# Remodelling a nanobody against UPF0102 protein KDB80_03200

The starting design was a 126-residue nanobody that could not be confidently placed on its target, UPF0102 protein KDB80_03200 from a Planctomycetota bacterium. All structures and binding effects here, however plausible, are computed rather than measured.

Target: MTPPPRRAKAPRSELGAAGEELAATRLRASGYRIVARNLRTRIAEIDILARRRRLWVAVEVKTRRGPVAPERTVDPRQLERLADALRALAPSLAPRPRSLRVDVVAITVPVPDSDPELWHFPGDAFPPDG

Starting nanobody: QVQLQESGGGLVQAGGSLRLSCAASERNFRIYAVGWFRQGPGKEREFAAAINSDDGITYYADSVKGRFTISRDNDKNTVYLQMNSLKPDDTAVYYCAANKGYSWNPVKRESRYKYWGQGTQVTVSS

Numbering is sequential along each chain, not by an antibody scheme. Every replacement was in the nanobody, and each variant was compared with the best so far, the working design.

## Variant 1

With glycine 101 to serine and arginine 112 to proline, both in CDR3, estimated affinity was lower than the starting design's. Neither had a reliable pose, so contacts could not explain the difference.

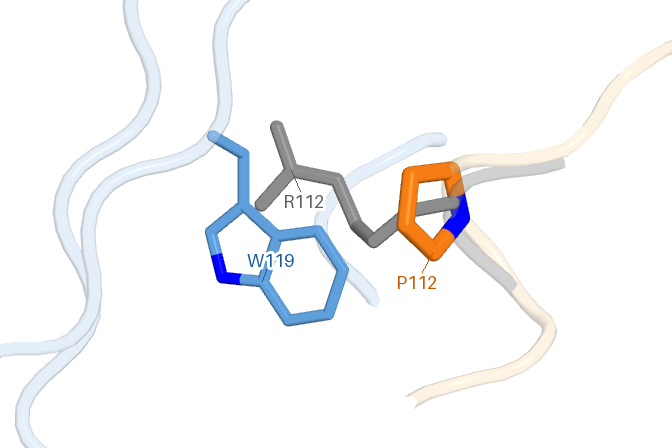
Arginine 112 to proline near target Trp119, with the old nanobody overlaid on the new pose (old side chain gray, new orange, target blue). The close-ups each come from a single predicted structure, whose polar contacts are dashed; the description keeps to bonds found in a majority of the models.

## Variant 2

Isoleucine 31 to leucine (CDR1), with lysine 100 to arginine and glutamate 110 to proline (CDR3), seemed to enhance predicted affinity. A credible pose appeared. Arg100 hydrogen-bonded to target Trp119 through its own backbone, bonded to the backbone of target Pro122, and formed a salt bridge with target Asp124. Leu31 and Pro110 made no consistent contact. Arginine's broad, charged tip may have helped, but its effect was not isolated. This became the working design.

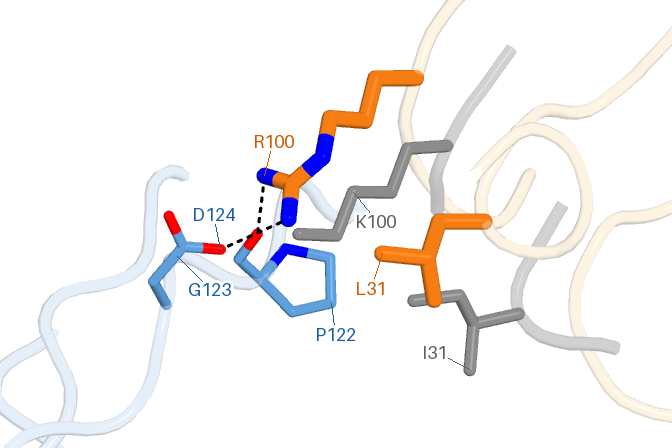
Lysine 100 to arginine and isoleucine 31 to leucine, with target Pro122, Gly123 and Asp124.

## Variant 3

Lysine 108 to tyrosine and arginine 112 to asparagine, in CDR3, were a probable impairment in the model. Lys108 had no stable contact, whereas Arg112 had paired with target Glu71 and rested against target Trp119. The pose became uncertain, and neither replacement could be blamed individually.

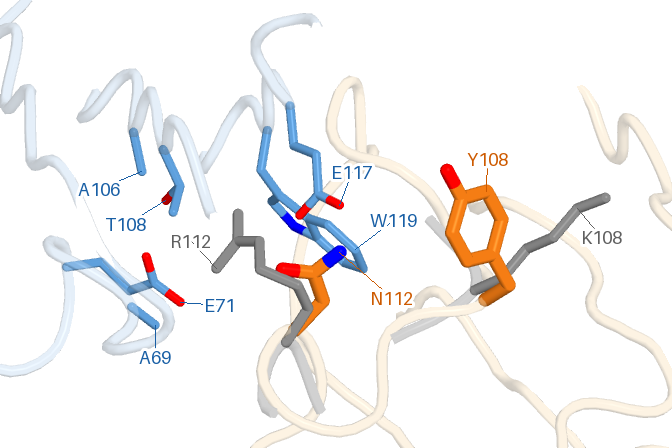
Arginine 112 to asparagine and lysine 108 to tyrosine, overlaid on the earlier pose near target Glu71, Glu117 and Trp119.

## Variant 4

Combining arginine 100 to lysine, tyrosine 102 to phenylalanine and arginine 112 to asparagine put estimated affinity far below the working design's. No dependable pose remained. All three CDR3 residues had touched the target, Tyr102 through a backbone-to-backbone hydrogen bond with His120. Lysine kept the charge at 100 but offered fewer hydrogen-bonding options.

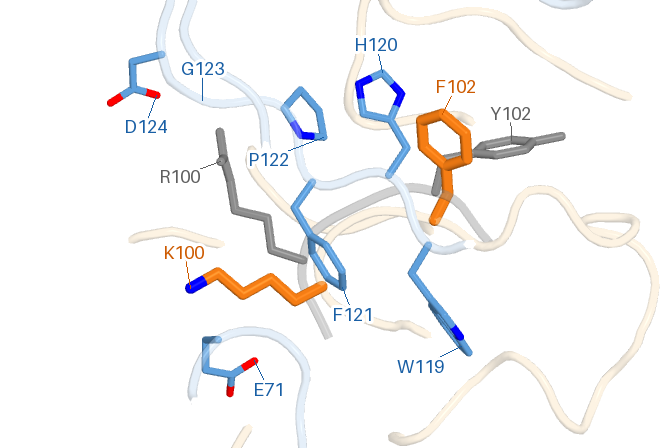
Arginine 100 to lysine and tyrosine 102 to phenylalanine, with target His120, Pro122 and Asp124.

## Variant 5

Arginine 109 to lysine with arginine 112 to isoleucine appeared to diminish computed affinity. CDR3's Arg109 had lain against target Pro110 and formed a salt bridge with target Glu117. Disturbing both arginines' acidic pairings together may explain why the pose became unreliable.

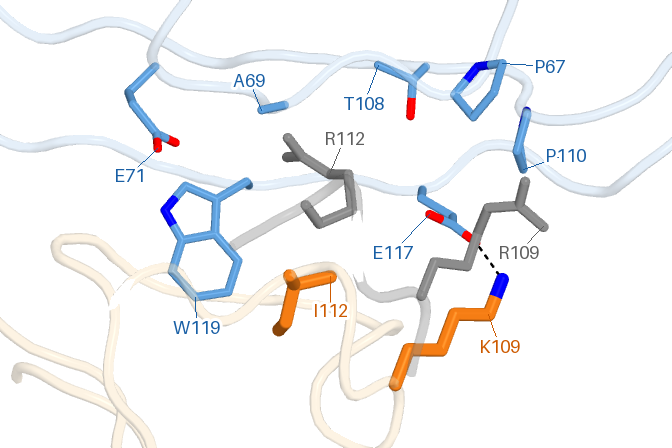
Arginine 112 to isoleucine and arginine 109 to lysine, with target Glu71, Pro110 and Glu117.

## Variant 6

Serine 103 to threonine plus arginine 112 to tyrosine was a predicted setback. Both original CDR3 residues had leaned on target Trp119. Branched threonine and aromatic tyrosine may have fitted less well there, but the variant could not be placed confidently.

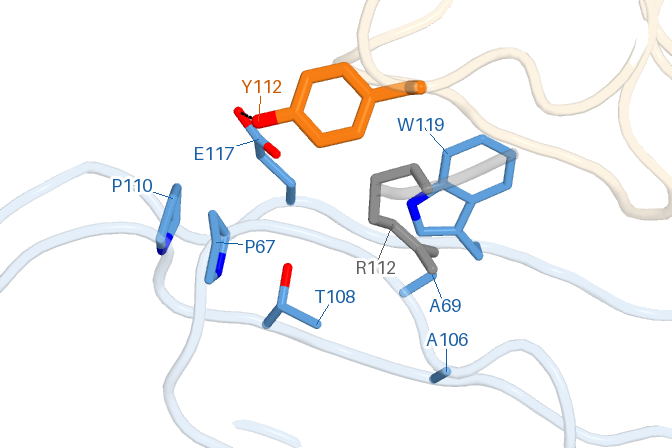
Arginine 112 to tyrosine, with target Pro110, Glu117 and Trp119.

## Variant 7

Tyrosine 102 to phenylalanine, alone, gave lower estimated affinity than the working design. Removing just the hydroxyl left no trustworthy pose. Tyr102's bond to target His120 used its backbone, which phenylalanine shares, so that contact did not explain the loss.

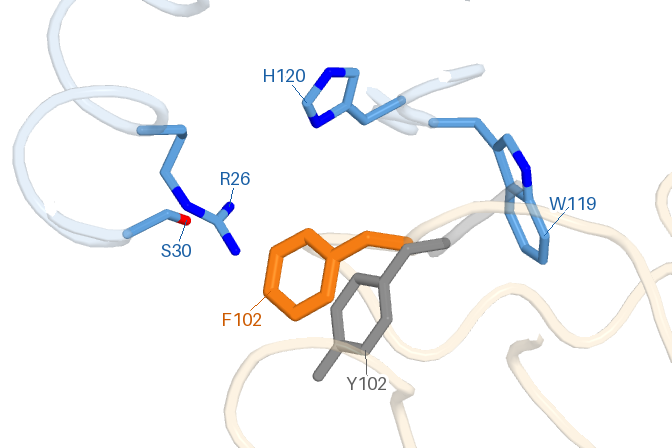
Tyrosine 102 to phenylalanine, with target Arg26, Ser30 and His120.

## Variant 8

Valine 107 to proline, arginine 112 to asparagine and lysine 114 to glutamate, all in CDR3, seemed to raise modelled affinity. Pro107 kept valine's contact with target Trp119. Asn112 exchanged arginine's contacts for a hydrogen bond to target Glu117. Lys114 had only grazed target Arg72, while Glu114 packed against it and formed a salt bridge.

Turning like charges into opposite ones plausibly helped, although Arg100 lost its hydrogen bonds to target Trp119 and Pro122. Asn112 had also appeared in two weaker variants, so context apparently mattered. All three replacements were carried forward.

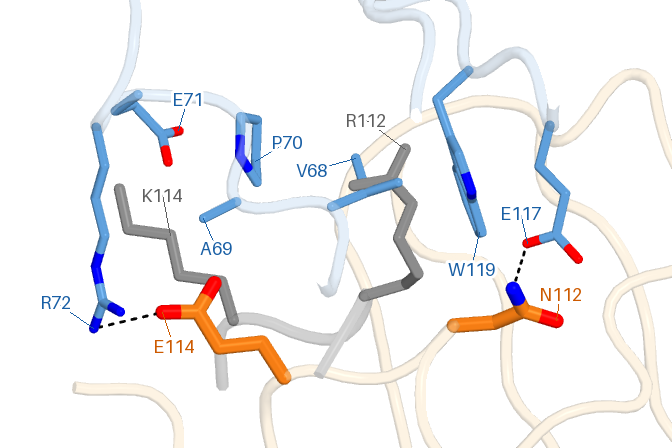
Arginine 112 to asparagine and lysine 114 to glutamate, with target Arg72, Glu117 and Trp119.

## Variant 9

Arginine 100 to histidine with tyrosine 102 to leucine was a large predicted impairment, leaving no convincing pose. Arg100 had by then only brushed the target around Glu71 and Pro122, while Tyr102 still bonded to target His120. Losing tyrosine's hydroxyl and ring may have contributed.

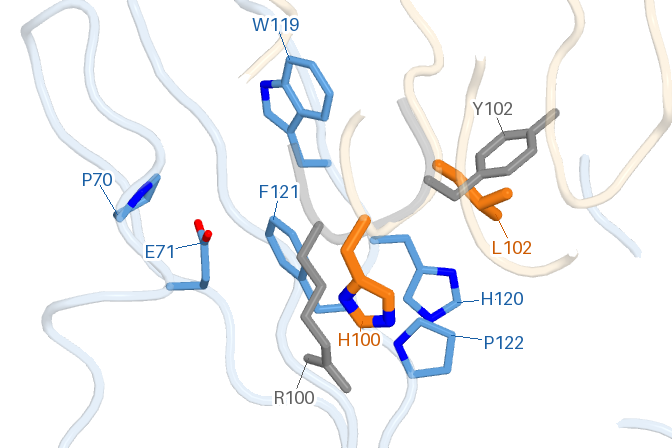
Arginine 100 to histidine and tyrosine 102 to leucine, with target Glu71, His120 and Pro122.

## Variant 10

The asparagine 28 to threonine variant's affinity was estimated below the working design's. This CDR1 residue had no lasting target contact, so contacts did not explain why the pose became uncertain.

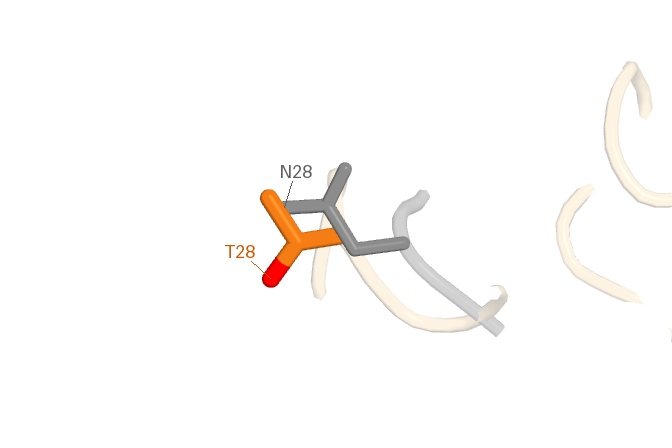
Asparagine 28 to threonine, with no target residue close enough to draw.

## Variant 11

Tyrosine 102 to phenylalanine, asparagine 105 to arginine and arginine 109 to lysine seemed to cut predicted affinity sharply. CDR3's Asn105 had touched target Glu117 and hydrogen-bonded to the backbone of target Leu118, and Arg109 had paired with Glu117. No reliable pose survived. Arginine may have been too long to replace asparagine's close backbone bond, though Phe102 had already hurt alone.

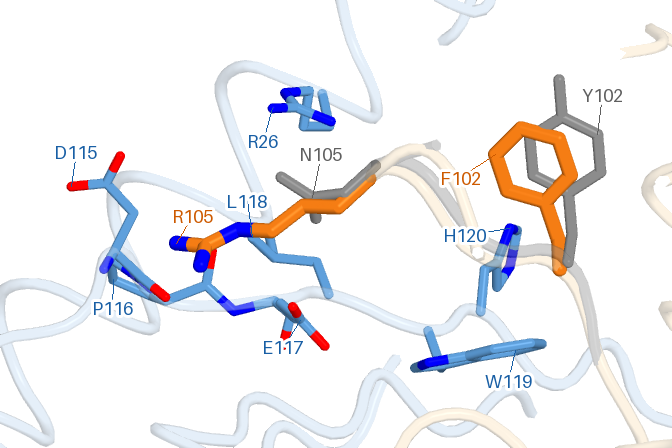
Asparagine 105 to arginine and tyrosine 102 to phenylalanine, overlaid on the earlier pose near target Glu117, Leu118 and His120.

## Variant 12

Proline 106 to serine with lysine 108 to tyrosine, in CDR3, was a large predicted improvement. Neither original residue had held a contact; Ser106 merely skimmed target Glu117, and Tyr108 made no steady contact.

Instead, the pose shifted. Asp54 in CDR2 gained packing and a hydrogen bond with target Tyr32, plus a backbone hydrogen bond to target Arg52. Nanobody Ala33 and Asn99 left target Trp119, and Asn105 stopped packing on target Glu117. Removing proline's constraint may have let the loop resettle, though the replacements were not separated. Both were kept.

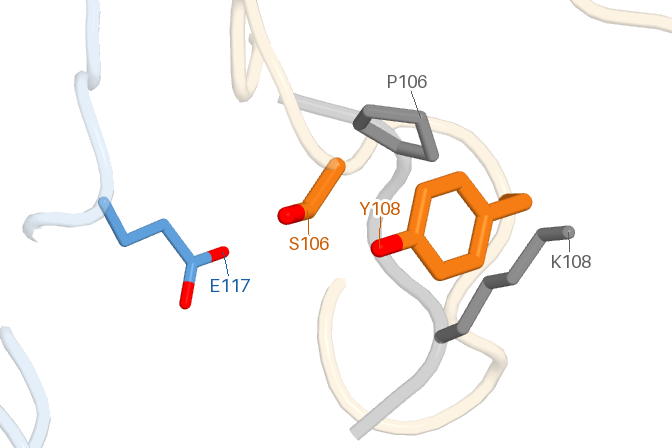
Proline 106 to serine and lysine 108 to tyrosine, with target Glu117.

## Variant 13

With leucine 31 to arginine and aspartate 54 to tyrosine, estimated affinity fell far below the working design's. Leu31 had scarcely reached target Asp124, but Asp54 had formed salt bridges with target Arg52 and Arg101. A bulky, neutral tyrosine could not supply those, a likely reason the pose became doubtful.

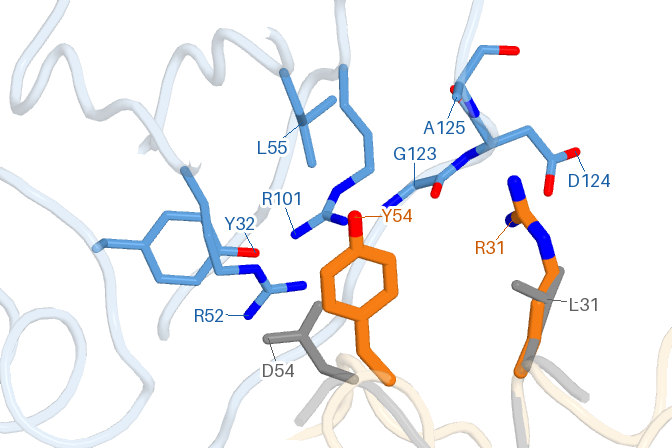
Aspartate 54 to tyrosine and leucine 31 to arginine, overlaid on the earlier pose near target Arg52, Arg101 and Asp124.

## Variant 14

Arginine 100 to proline, tyrosine 102 to leucine and serine 103 to tryptophan appeared to diminish computed affinity greatly. These residues had hydrogen-bonded to target Pro122, His120 and Glu117, respectively. Proline lacks a backbone NH, and tryptophan could have crowded serine's place against target Trp119. The variant had no dependable pose.

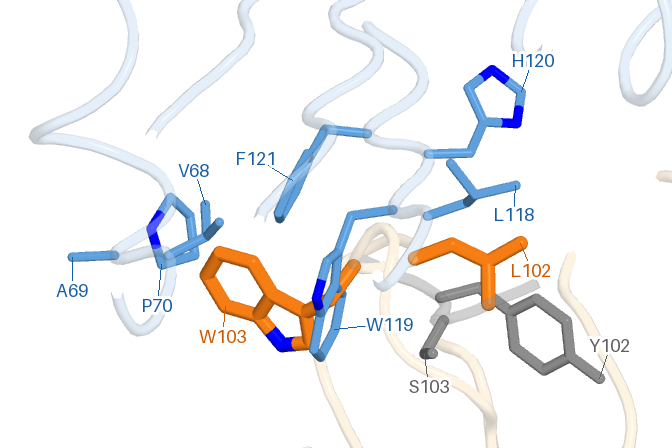
Serine 103 to tryptophan and tyrosine 102 to leucine, overlaid on the earlier pose near target Trp119 and His120.

## Variant 15

Alanine 33 to glycine, in CDR1, was a probable improvement in the model. Neither residue steadily touched the target. However, Leu31 now packed against target Gly123, and Tyr102 gained packing and another hydrogen bond with target His120. Removing the methyl group perhaps let neighbouring residues settle closer. This replacement was kept.

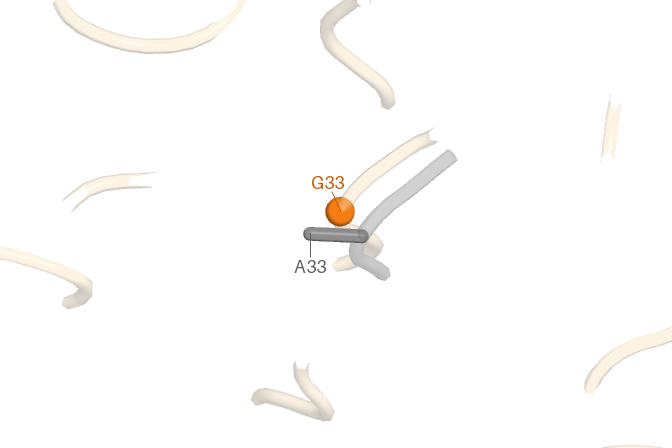
Alanine 33 to glycine, with no target residue close enough to draw.

## What this target wants

The best design combined variants 2, 8, 12 and 15, with a confident modelled interface and far better predicted binding than the start.

Final nanobody: QVQLQESGGGLVQAGGSLRLSCAASERNFRLYGVGWFRQGPGKEREFAAAINSDDGITYYADSVKGRFTISRDNDKNTVYLQMNSLKPDDTAVYYCAANRGYSWNSPYRPSNYEYWGQGTQVTVSS

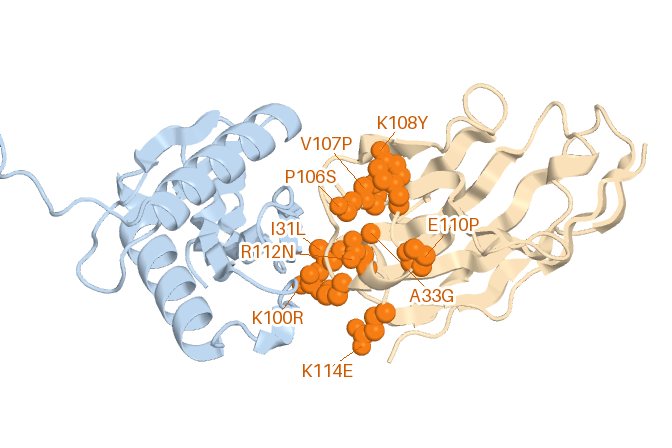
The final complex, with the target pale blue, the nanobody pale orange and side chains differing from the start as orange spheres.

The predictions favored CDR3 lying along the target's Glu117–Phe121 strand. Nanobody Tyr102 and Trp104 paired backbones with target His120 and Leu118, and Trp104's large ring suited the surface formed by target Arg26, Leu27 and Val105. Compact, polar Ser103 and Asn112 rested on target Trp119, while Asn105 and Arg100 bonded to target backbone.

Complementary charges surrounded this core: nanobody Asp54 against target Arg52 and Arg101, Arg109 against target Glu117, and Arg30 against target Asp124. Nanobody Asp55 added a hydrogen bond to target Ser30. Away from direct contact, glycine was preferred at 33, as was Ser106 together with Tyr108.

The predictions argued against removing Tyr102's hydroxyl or putting threonine at 28. They also disfavored losing Asp54, Arg100 or Arg109 and enlarging Ser103 or Asn105, although those replacements were only tried in combinations.